This nanobody covers a compact patch on a BolA family transcriptional regulator from Pseudomonadota: a helical face, some neighbouring loop residues and the edge of a strand. Every structure and binding outcome described here is a computational prediction, with nothing measured.

Target sequence: MTTGITAEALRARLAELLAPSQLEVIDESAAHAGHAGAAPGGGTHFRVRIASPRFAGLSPVARHRLVYDSLRDFLERGLHALAIETL

Starting nanobody: QVQLQESGGGLVQAGGSLRLSCAASGNTFGIDYMGWYRQAPGKEREFVAGIMGSSTDYADSVKGRFTISRDNAKNTVYLQMNSLKPEDTAVYYCAARKKYEAKFYWGQGTQVTVSS

Numbering runs sequentially along each chain, without an antibody scheme. The nanobody's CDR1 and CDR2 loops meet the target around Val61 and Arg65, while CDR3 reaches the target's Tyr68 and the stretch from Leu79 to Ala83. Each step makes substitutions in the working design, the best nanobody so far, and is judged against it.

## Step 1: Y33E and M52E

The binder's Tyr33 (CDR1) rests on target Val61 and Arg65, and its Met52 (CDR2) on Val61 and His64. What happens to binding with Y33E and M52E?

Result: Predicted binding drops sharply, and no reliable pose emerges. Two negative charges probably make poor cover for the target's nonpolar Val61.

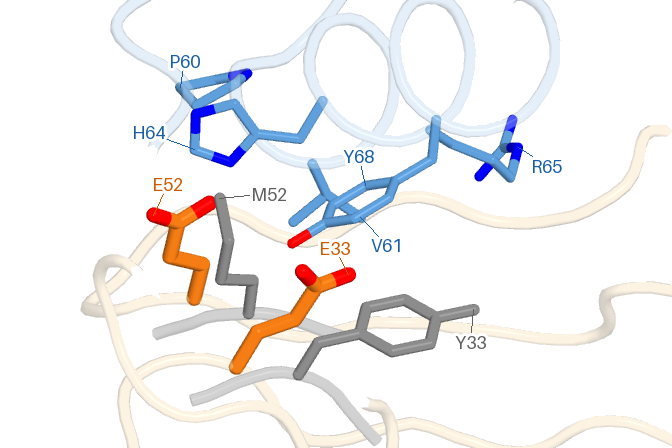
Y33E and M52E near target Val61, His64 and Arg65, with old side chains gray, new ones orange and target residues blue. These views use one predicted model apiece and draw its polar contacts as dashes; the text goes by what most predictions agree on, which may be fewer bonds.

## Step 2: E101M and F104I

In CDR3, Glu101 only grazes target His80, Ala81 and Leu82, while Phe104 lies against target Tyr68. Do E101M and F104I give the target a stronger partner?

Result: Yes, a stronger one is predicted, and it becomes the working design. Met101 settles against His80 and Ile104 keeps the Tyr68 contact, though binder Tyr33 loses touch with target Arg65. Methionine's flexible, nonpolar chain may suit the histidine ring, but either substitution could be responsible.

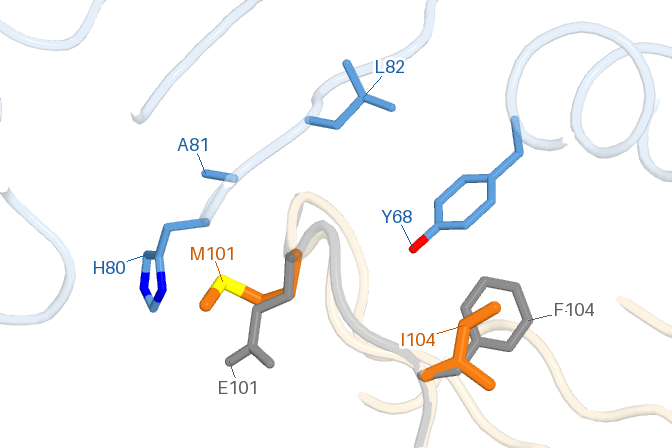
E101M and F104I beside target Tyr68 and His80.

## Step 3: Y100V and M101R

The binder's Tyr100 touches target Ala83 and makes a backbone-to-backbone hydrogen bond with Leu82, while Met101 leans on His80. How do Y100V and M101R change binding?

Result: They severely erode predicted binding, leaving no dependable pose. A branched valine or a new charge might disturb this stretch of CDR3.

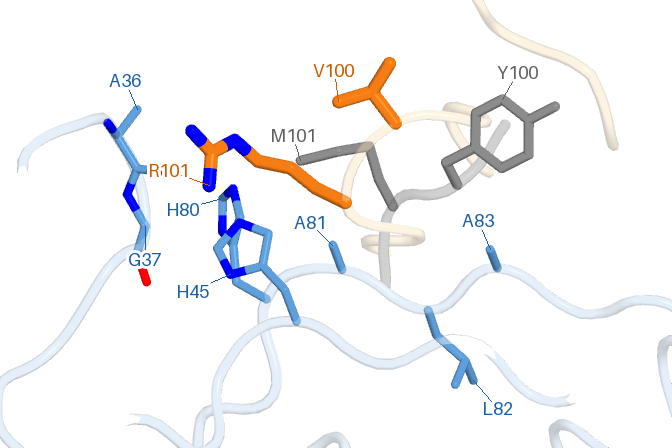
Y100V and M101R, overlaid on the earlier pose, near target His80, Leu82 and Ala83.

## Step 4: D57V, R97Y and I104V

CDR2's Asp57 touches target Ala62 and forms a salt bridge with Arg65. CDR3's Arg97 now hydrogen-bonds to target His64 and, like Ile104, contacts Tyr68. Is binding preserved with D57V, R97Y and I104V?

Result: No, it is predicted to be greatly reduced, with no trustworthy pose. Valine cannot form the salt bridge, which is one plausible cause.

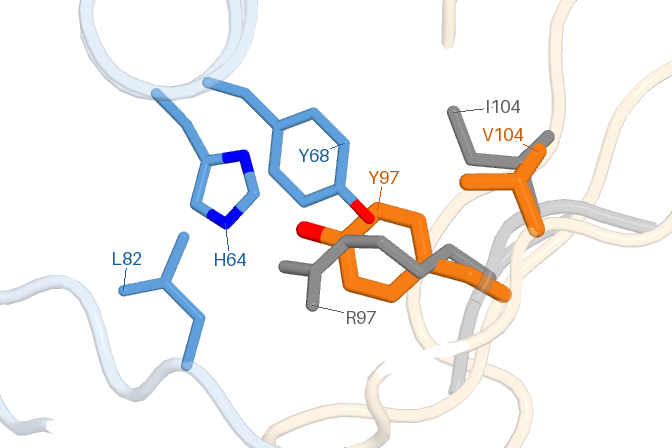
R97Y and I104V, overlaid on the earlier pose, near target His64 and Tyr68.

## Step 5: D57T and Y100P

Binder Asp57 pairs with target Arg65, and binder Tyr100 bonds to the backbone of target Leu82. Are D57T and Y100P bad news for binding?

Result: Yes, very bad news in the prediction, which finds no convincing pose. Threonine lacks the charge and proline lacks a backbone NH, so both interactions may suffer.

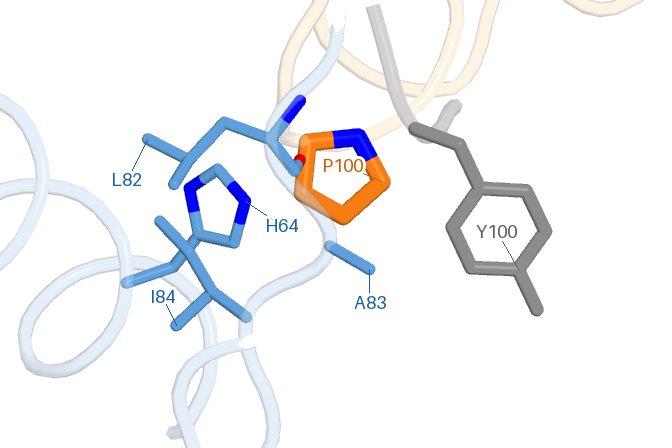
Y100P, overlaid on the earlier pose, near target Leu82 and Ala83.

## Step 6: G50S and S55N

In CDR2, Gly50 brushes target Val61. Ser55 nestles against target Pro60 and Val61, hydrogen-bonding to Ser59 and the Val61 backbone. What do G50S and S55N do to binding?

Result: Predicted binding falls steeply, without a reliable pose. Asparagine may be too large for the niche that serine fills.

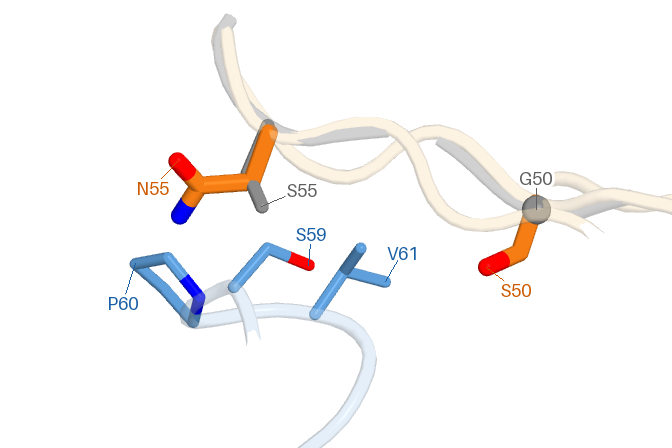
G50S and S55N, overlaid on the earlier pose, near target Ser59, Pro60 and Val61.

## Step 7: Y33V, S55V and I104W

The binder's Tyr33 and Ser55 both contact target Val61, and its Ile104 meets Tyr68. Do Y33V, S55V and I104W make a stronger partner?

Result: No, a far weaker one is predicted, and its placement is uncertain. Losing both the ring and the serine hydroxyl beside Val61 could explain it, as could tryptophan's bulk.

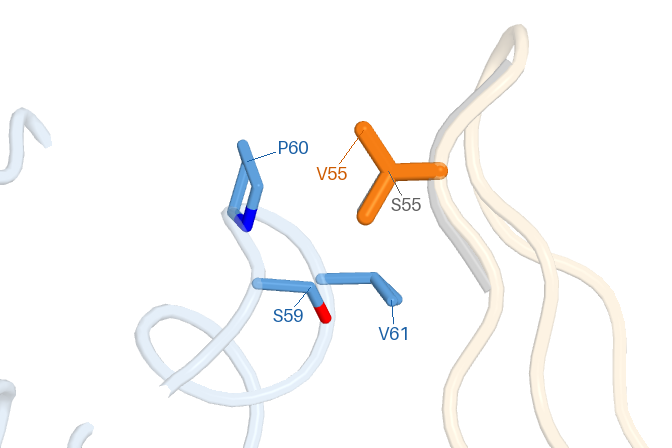
S55V, overlaid on the earlier pose, near target Ser59, Pro60 and Val61.

## Step 8: R97L, M101D and I104E

Within CDR3, Arg97 contacts target His64 and Tyr68, Met101 contacts His80, and Ile104 contacts Tyr68. How do R97L, M101D and I104E affect binding?

Result: They badly erode predicted binding, and no credible pose remains. Leucine cannot make arginine's hydrogen bond, and two nonpolar contacts turn acidic, so several causes are possible.

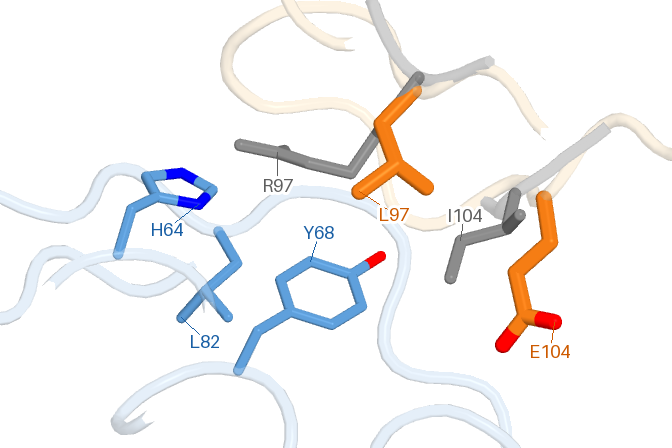
R97L and I104E, overlaid on the earlier pose, near target His64 and Tyr68.

## Step 9: G50A, I51M and Y100G

CDR2's Gly50 and Ile51 skim target Val61, while CDR3's Tyr100 holds target Leu82 and Ala83. Does binding survive G50A, I51M and Y100G?

Result: It is predicted to survive and improve, making this the working design. Gly100 gives up the Ala83 contact but keeps the backbone bond to Leu82, suggesting the ring is dispensable. Ala50 and Met51 touch the target only lightly, and binder Tyr33 regains target Arg65. No single substitution can take the credit.

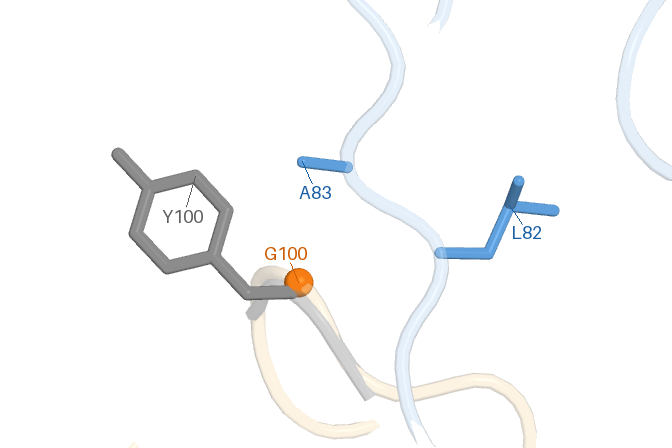
Y100G beside target Leu82 and Ala83.

## Step 10: R97L and G100Y

Binder Arg97 engages target His64 and Tyr68, and binder Gly100 bonds to the Leu82 backbone. Do R97L and G100Y spell trouble?

Result: Yes, serious trouble: predicted binding is far poorer, with no dependable pose. Earlier working designs accommodate Tyr100, so suspicion falls on the loss of Arg97.

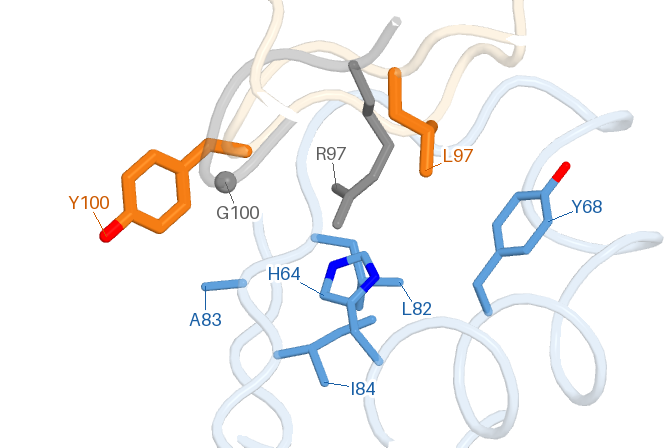
R97L and G100Y near target His64, Tyr68 and Leu82.

## Step 11: Y33F and R97N

The binder's Tyr33 covers target Val61 and Arg65, and its Arg97 reaches His64 and Tyr68. What follows from Y33F and R97N?

Result: Predicted binding decreases greatly. Phe33 keeps both of tyrosine's contacts, whereas Asn97 hardly reaches His64 and loses Tyr68. The shorter side chain at 97 looks the likelier cause.

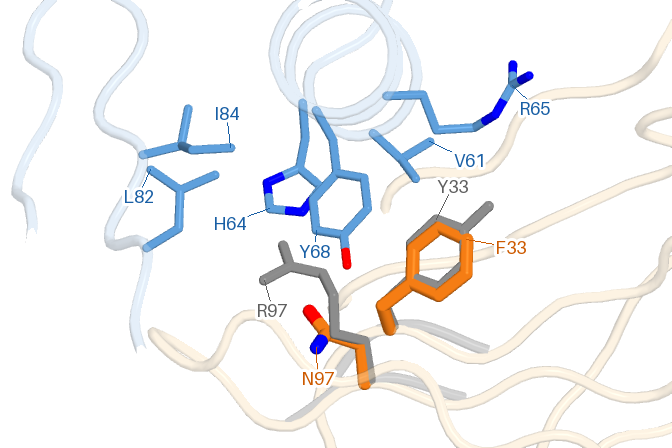
Y33F and R97N near target Val61, His64, Arg65 and Tyr68.

## Step 12: D57P and G100W

Binder Asp57 contacts target Ala62 and Arg65, while binder Gly100 pairs with the Leu82 backbone. Would D57P and G100W give the target a stronger partner?

Result: No, the prediction is for a much weaker one, with no settled pose. Proline removes the salt-bridging charge and may distort CDR2, and tryptophan could crowd the target's strand.

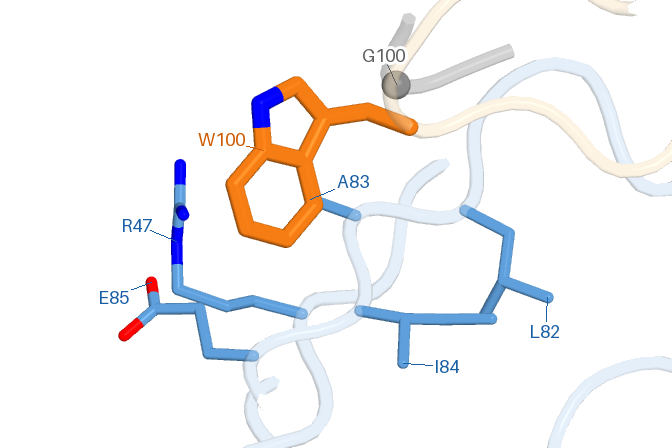
G100W, overlaid on the earlier pose, near target Arg47, Leu82 and Ala83.

## Step 13: G100D and I104Q

In CDR3, Gly100 offers target Leu82 a backbone bond, and Ile104 by now only grazes target Tyr68. How do G100D and I104Q change binding?

Result: They boost predicted binding and enter the working design. Asp100 keeps the backbone bond and restores contact with target Ala83, while Gln104 stays at the fringe of Tyr68. The added contact may help, as may a polar residue at the rim, but the two effects cannot be separated.

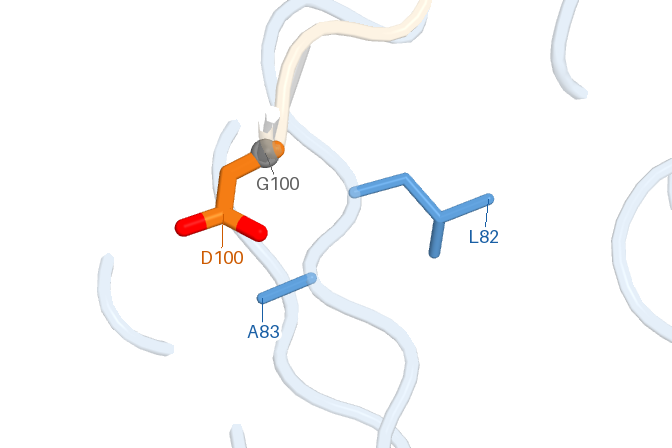
G100D beside target Leu82 and Ala83.

## Step 14: Y33N and D100E

The binder's Tyr33 lies on target Val61 and Arg65, and its Asp100 against Leu82 and Ala83. Does binding hold up with Y33N and D100E?

Result: No, it is much reduced in the prediction. Glu100 keeps aspartate's contacts and adds a salt bridge to target Arg47, but Asn33 loses Arg65 and scarcely touches Val61. The missing aromatic ring probably outweighs the new charge pair.

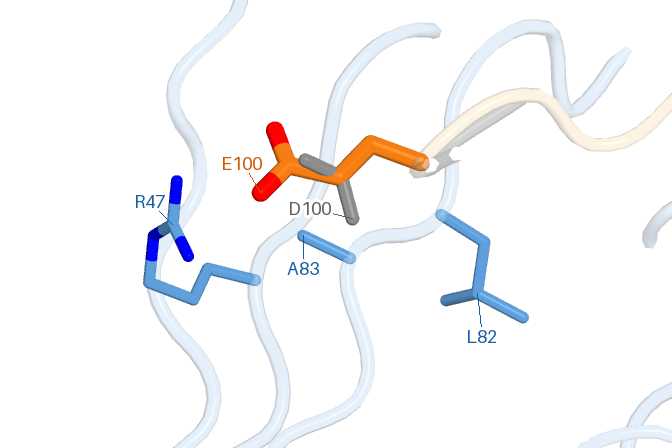
D100E with target Arg47, Leu82 and Ala83.

## Step 15: S55T and K103R

Binder Ser55 sits against target Pro60 and Val61, hydrogen-bonding to the latter's backbone. CDR3's Lys103 brushes target Tyr68 and His80. Are S55T and K103R bad news?

Result: Yes, predicted binding is weaker, though the loss is less severe than the earlier ones. Thr55 keeps only Pro60, and Arg103 just brushes Tyr68. Threonine's extra methyl may keep its hydroxyl from reaching the Val61 backbone.

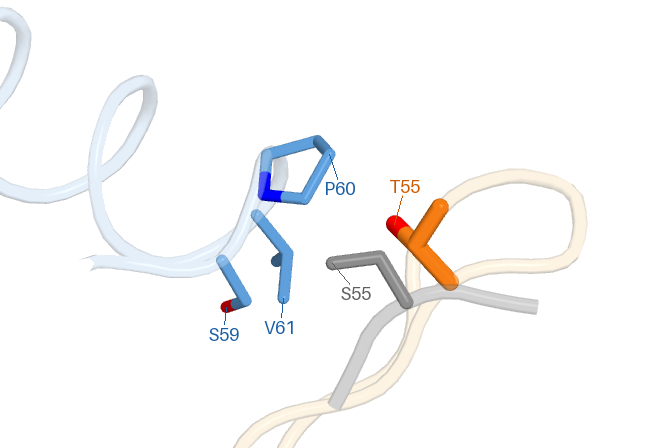
S55T beside target Ser59, Pro60 and Val61.

## Step 16: R97L, D100Y and Q104E

Along CDR3, Arg97 meets target His64 and Tyr68, Asp100 meets Leu82 and Ala83, and Gln104 skims Tyr68. What happens with R97L, D100Y and Q104E?

Result: Predicted binding declines sharply. Tyr100 retains the strand contacts, and Glu104 rests on Tyr68 and gains a salt bridge with target Arg72. Leu97 keeps Tyr68 but loses the hydrogen bond to His64, suggesting that nonpolar contact alone cannot replace arginine.

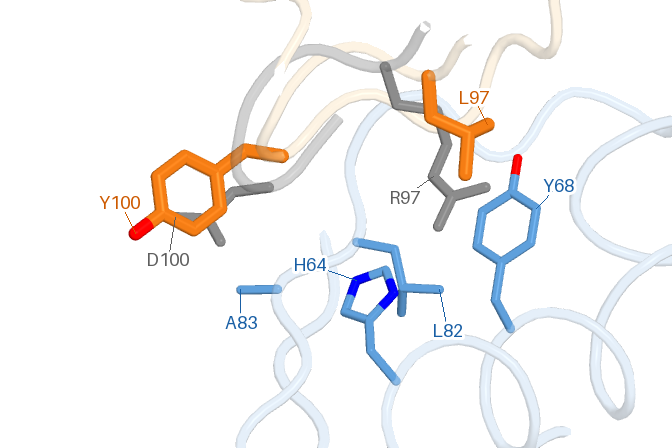
R97L and D100Y near target His64, Tyr68, Leu82 and Ala83.

## Step 17: M52V and D100W

The binder's Met52 spans target Val61 and His64, and its Asp100 adjoins Leu82 and Ala83. Do M52V and D100W yield a stronger partner?

Result: No, a far weaker one is expected, with no reliable pose. Valine may be too short to span both residues, and tryptophan may fit the strand poorly.

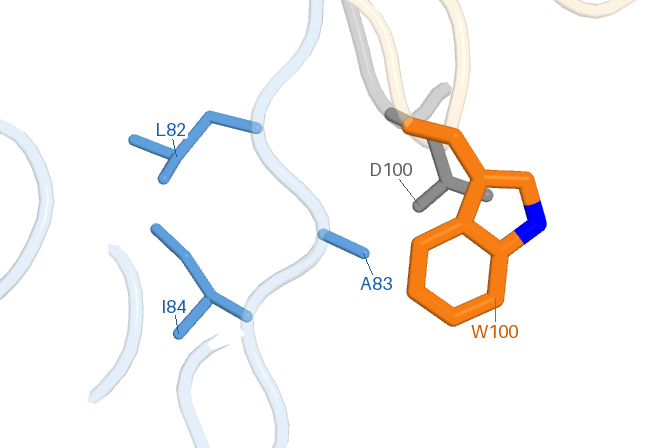
D100W beside target Leu82, Ala83 and Ile84.

## Step 18: A50L, M52Y and D100G

Binder Ala50 grazes target Val61 and Arg65, Met52 covers Val61 and His64, and Asp100 meets Leu82 and Ala83. What is the effect of A50L, M52Y and D100G?

Result: They heavily erode predicted binding, leaving the pose unresolved. Gly100 is tolerated in step 9, so crowding from the two larger CDR2 residues seems more likely.

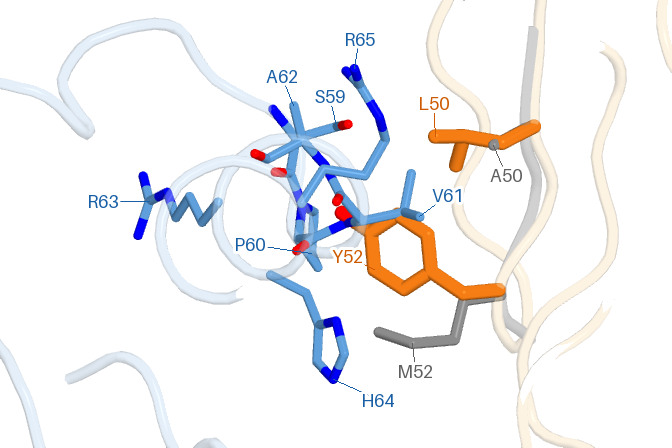
A50L and M52Y, overlaid on the earlier pose, near target Val61, His64 and Arg65.

## Step 19: Y33N and R97N

The binder's Tyr33 contacts target Val61 and Arg65, and its Arg97 contacts His64 and Tyr68. Is binding preserved with Y33N and R97N?

Result: No, predicted binding is greatly reduced. Asn33 only skims Val61 and His64, and Asn97 hydrogen-bonds to Tyr68 in place of His64. Both side chains seem too short to cover the helical face.

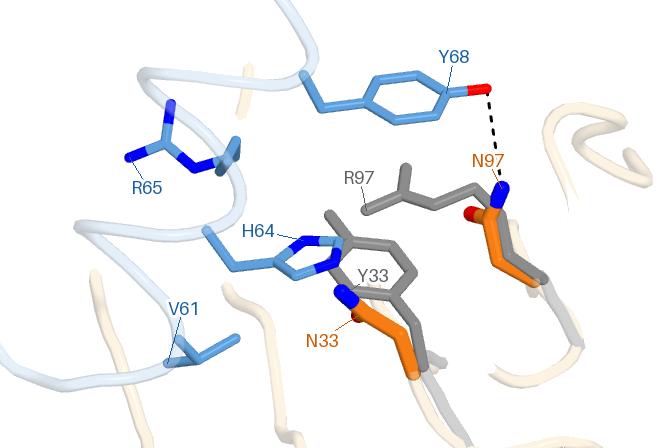
Y33N and R97N near target Val61, His64, Arg65 and Tyr68.

## What this target wants

The best design comes from step 13 and carries G50A, I51M, Y100D, E101M and F104Q relative to the start. It is predicted to bind far better than the starting nanobody, with a confidently modelled interface.

Final nanobody: QVQLQESGGGLVQAGGSLRLSCAASGNTFGIDYMGWYRQAPGKEREFVAAMMGSSTDYADSVKGRFTISRDNAKNTVYLQMNSLKPEDTAVYYCAARKKDMAKQYWGQGTQVTVSS

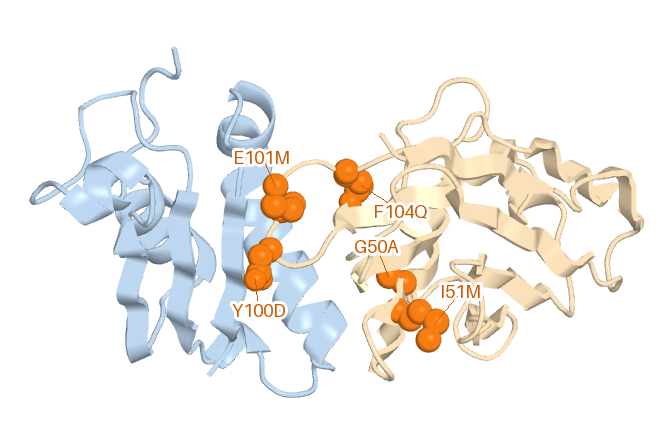
The final complex, with the target pale blue, the nanobody pale orange and the changed side chains as orange spheres.

On the target's helical face, the predictions favor an aromatic ring at binder position 33 and a flexible methionine at 52 to cover Val61. They also favor a small serine at 55 for the Val61 backbone, an aspartate at 57 opposite Arg65, and a long arginine at 97 reaching His64 and Tyr68. Every variant that replaces one of these fares worse, although always alongside other substitutions. Binder Thr56 and framework Phe47, neither of them varied, add contacts with target Ser59 and Arg65, respectively.

Near the strand, the modelled grip relies on backbone hydrogen bonds from binder position 100 to target Leu82 and from binder Ala102 to target His80, with Met101 resting on that histidine. Position 100 accepts tyrosine, glycine or aspartate, and 104 accepts phenylalanine, isoleucine or glutamine.

The predictions argue against acids beside target Val61, extra bulk at binder positions 50, 52 and 55, and proline or tryptophan at 100. They also discourage giving up a central contact for an outlying one: new salt bridges to target Arg47 and Arg72 do not rescue designs that loosen their hold on the helical face.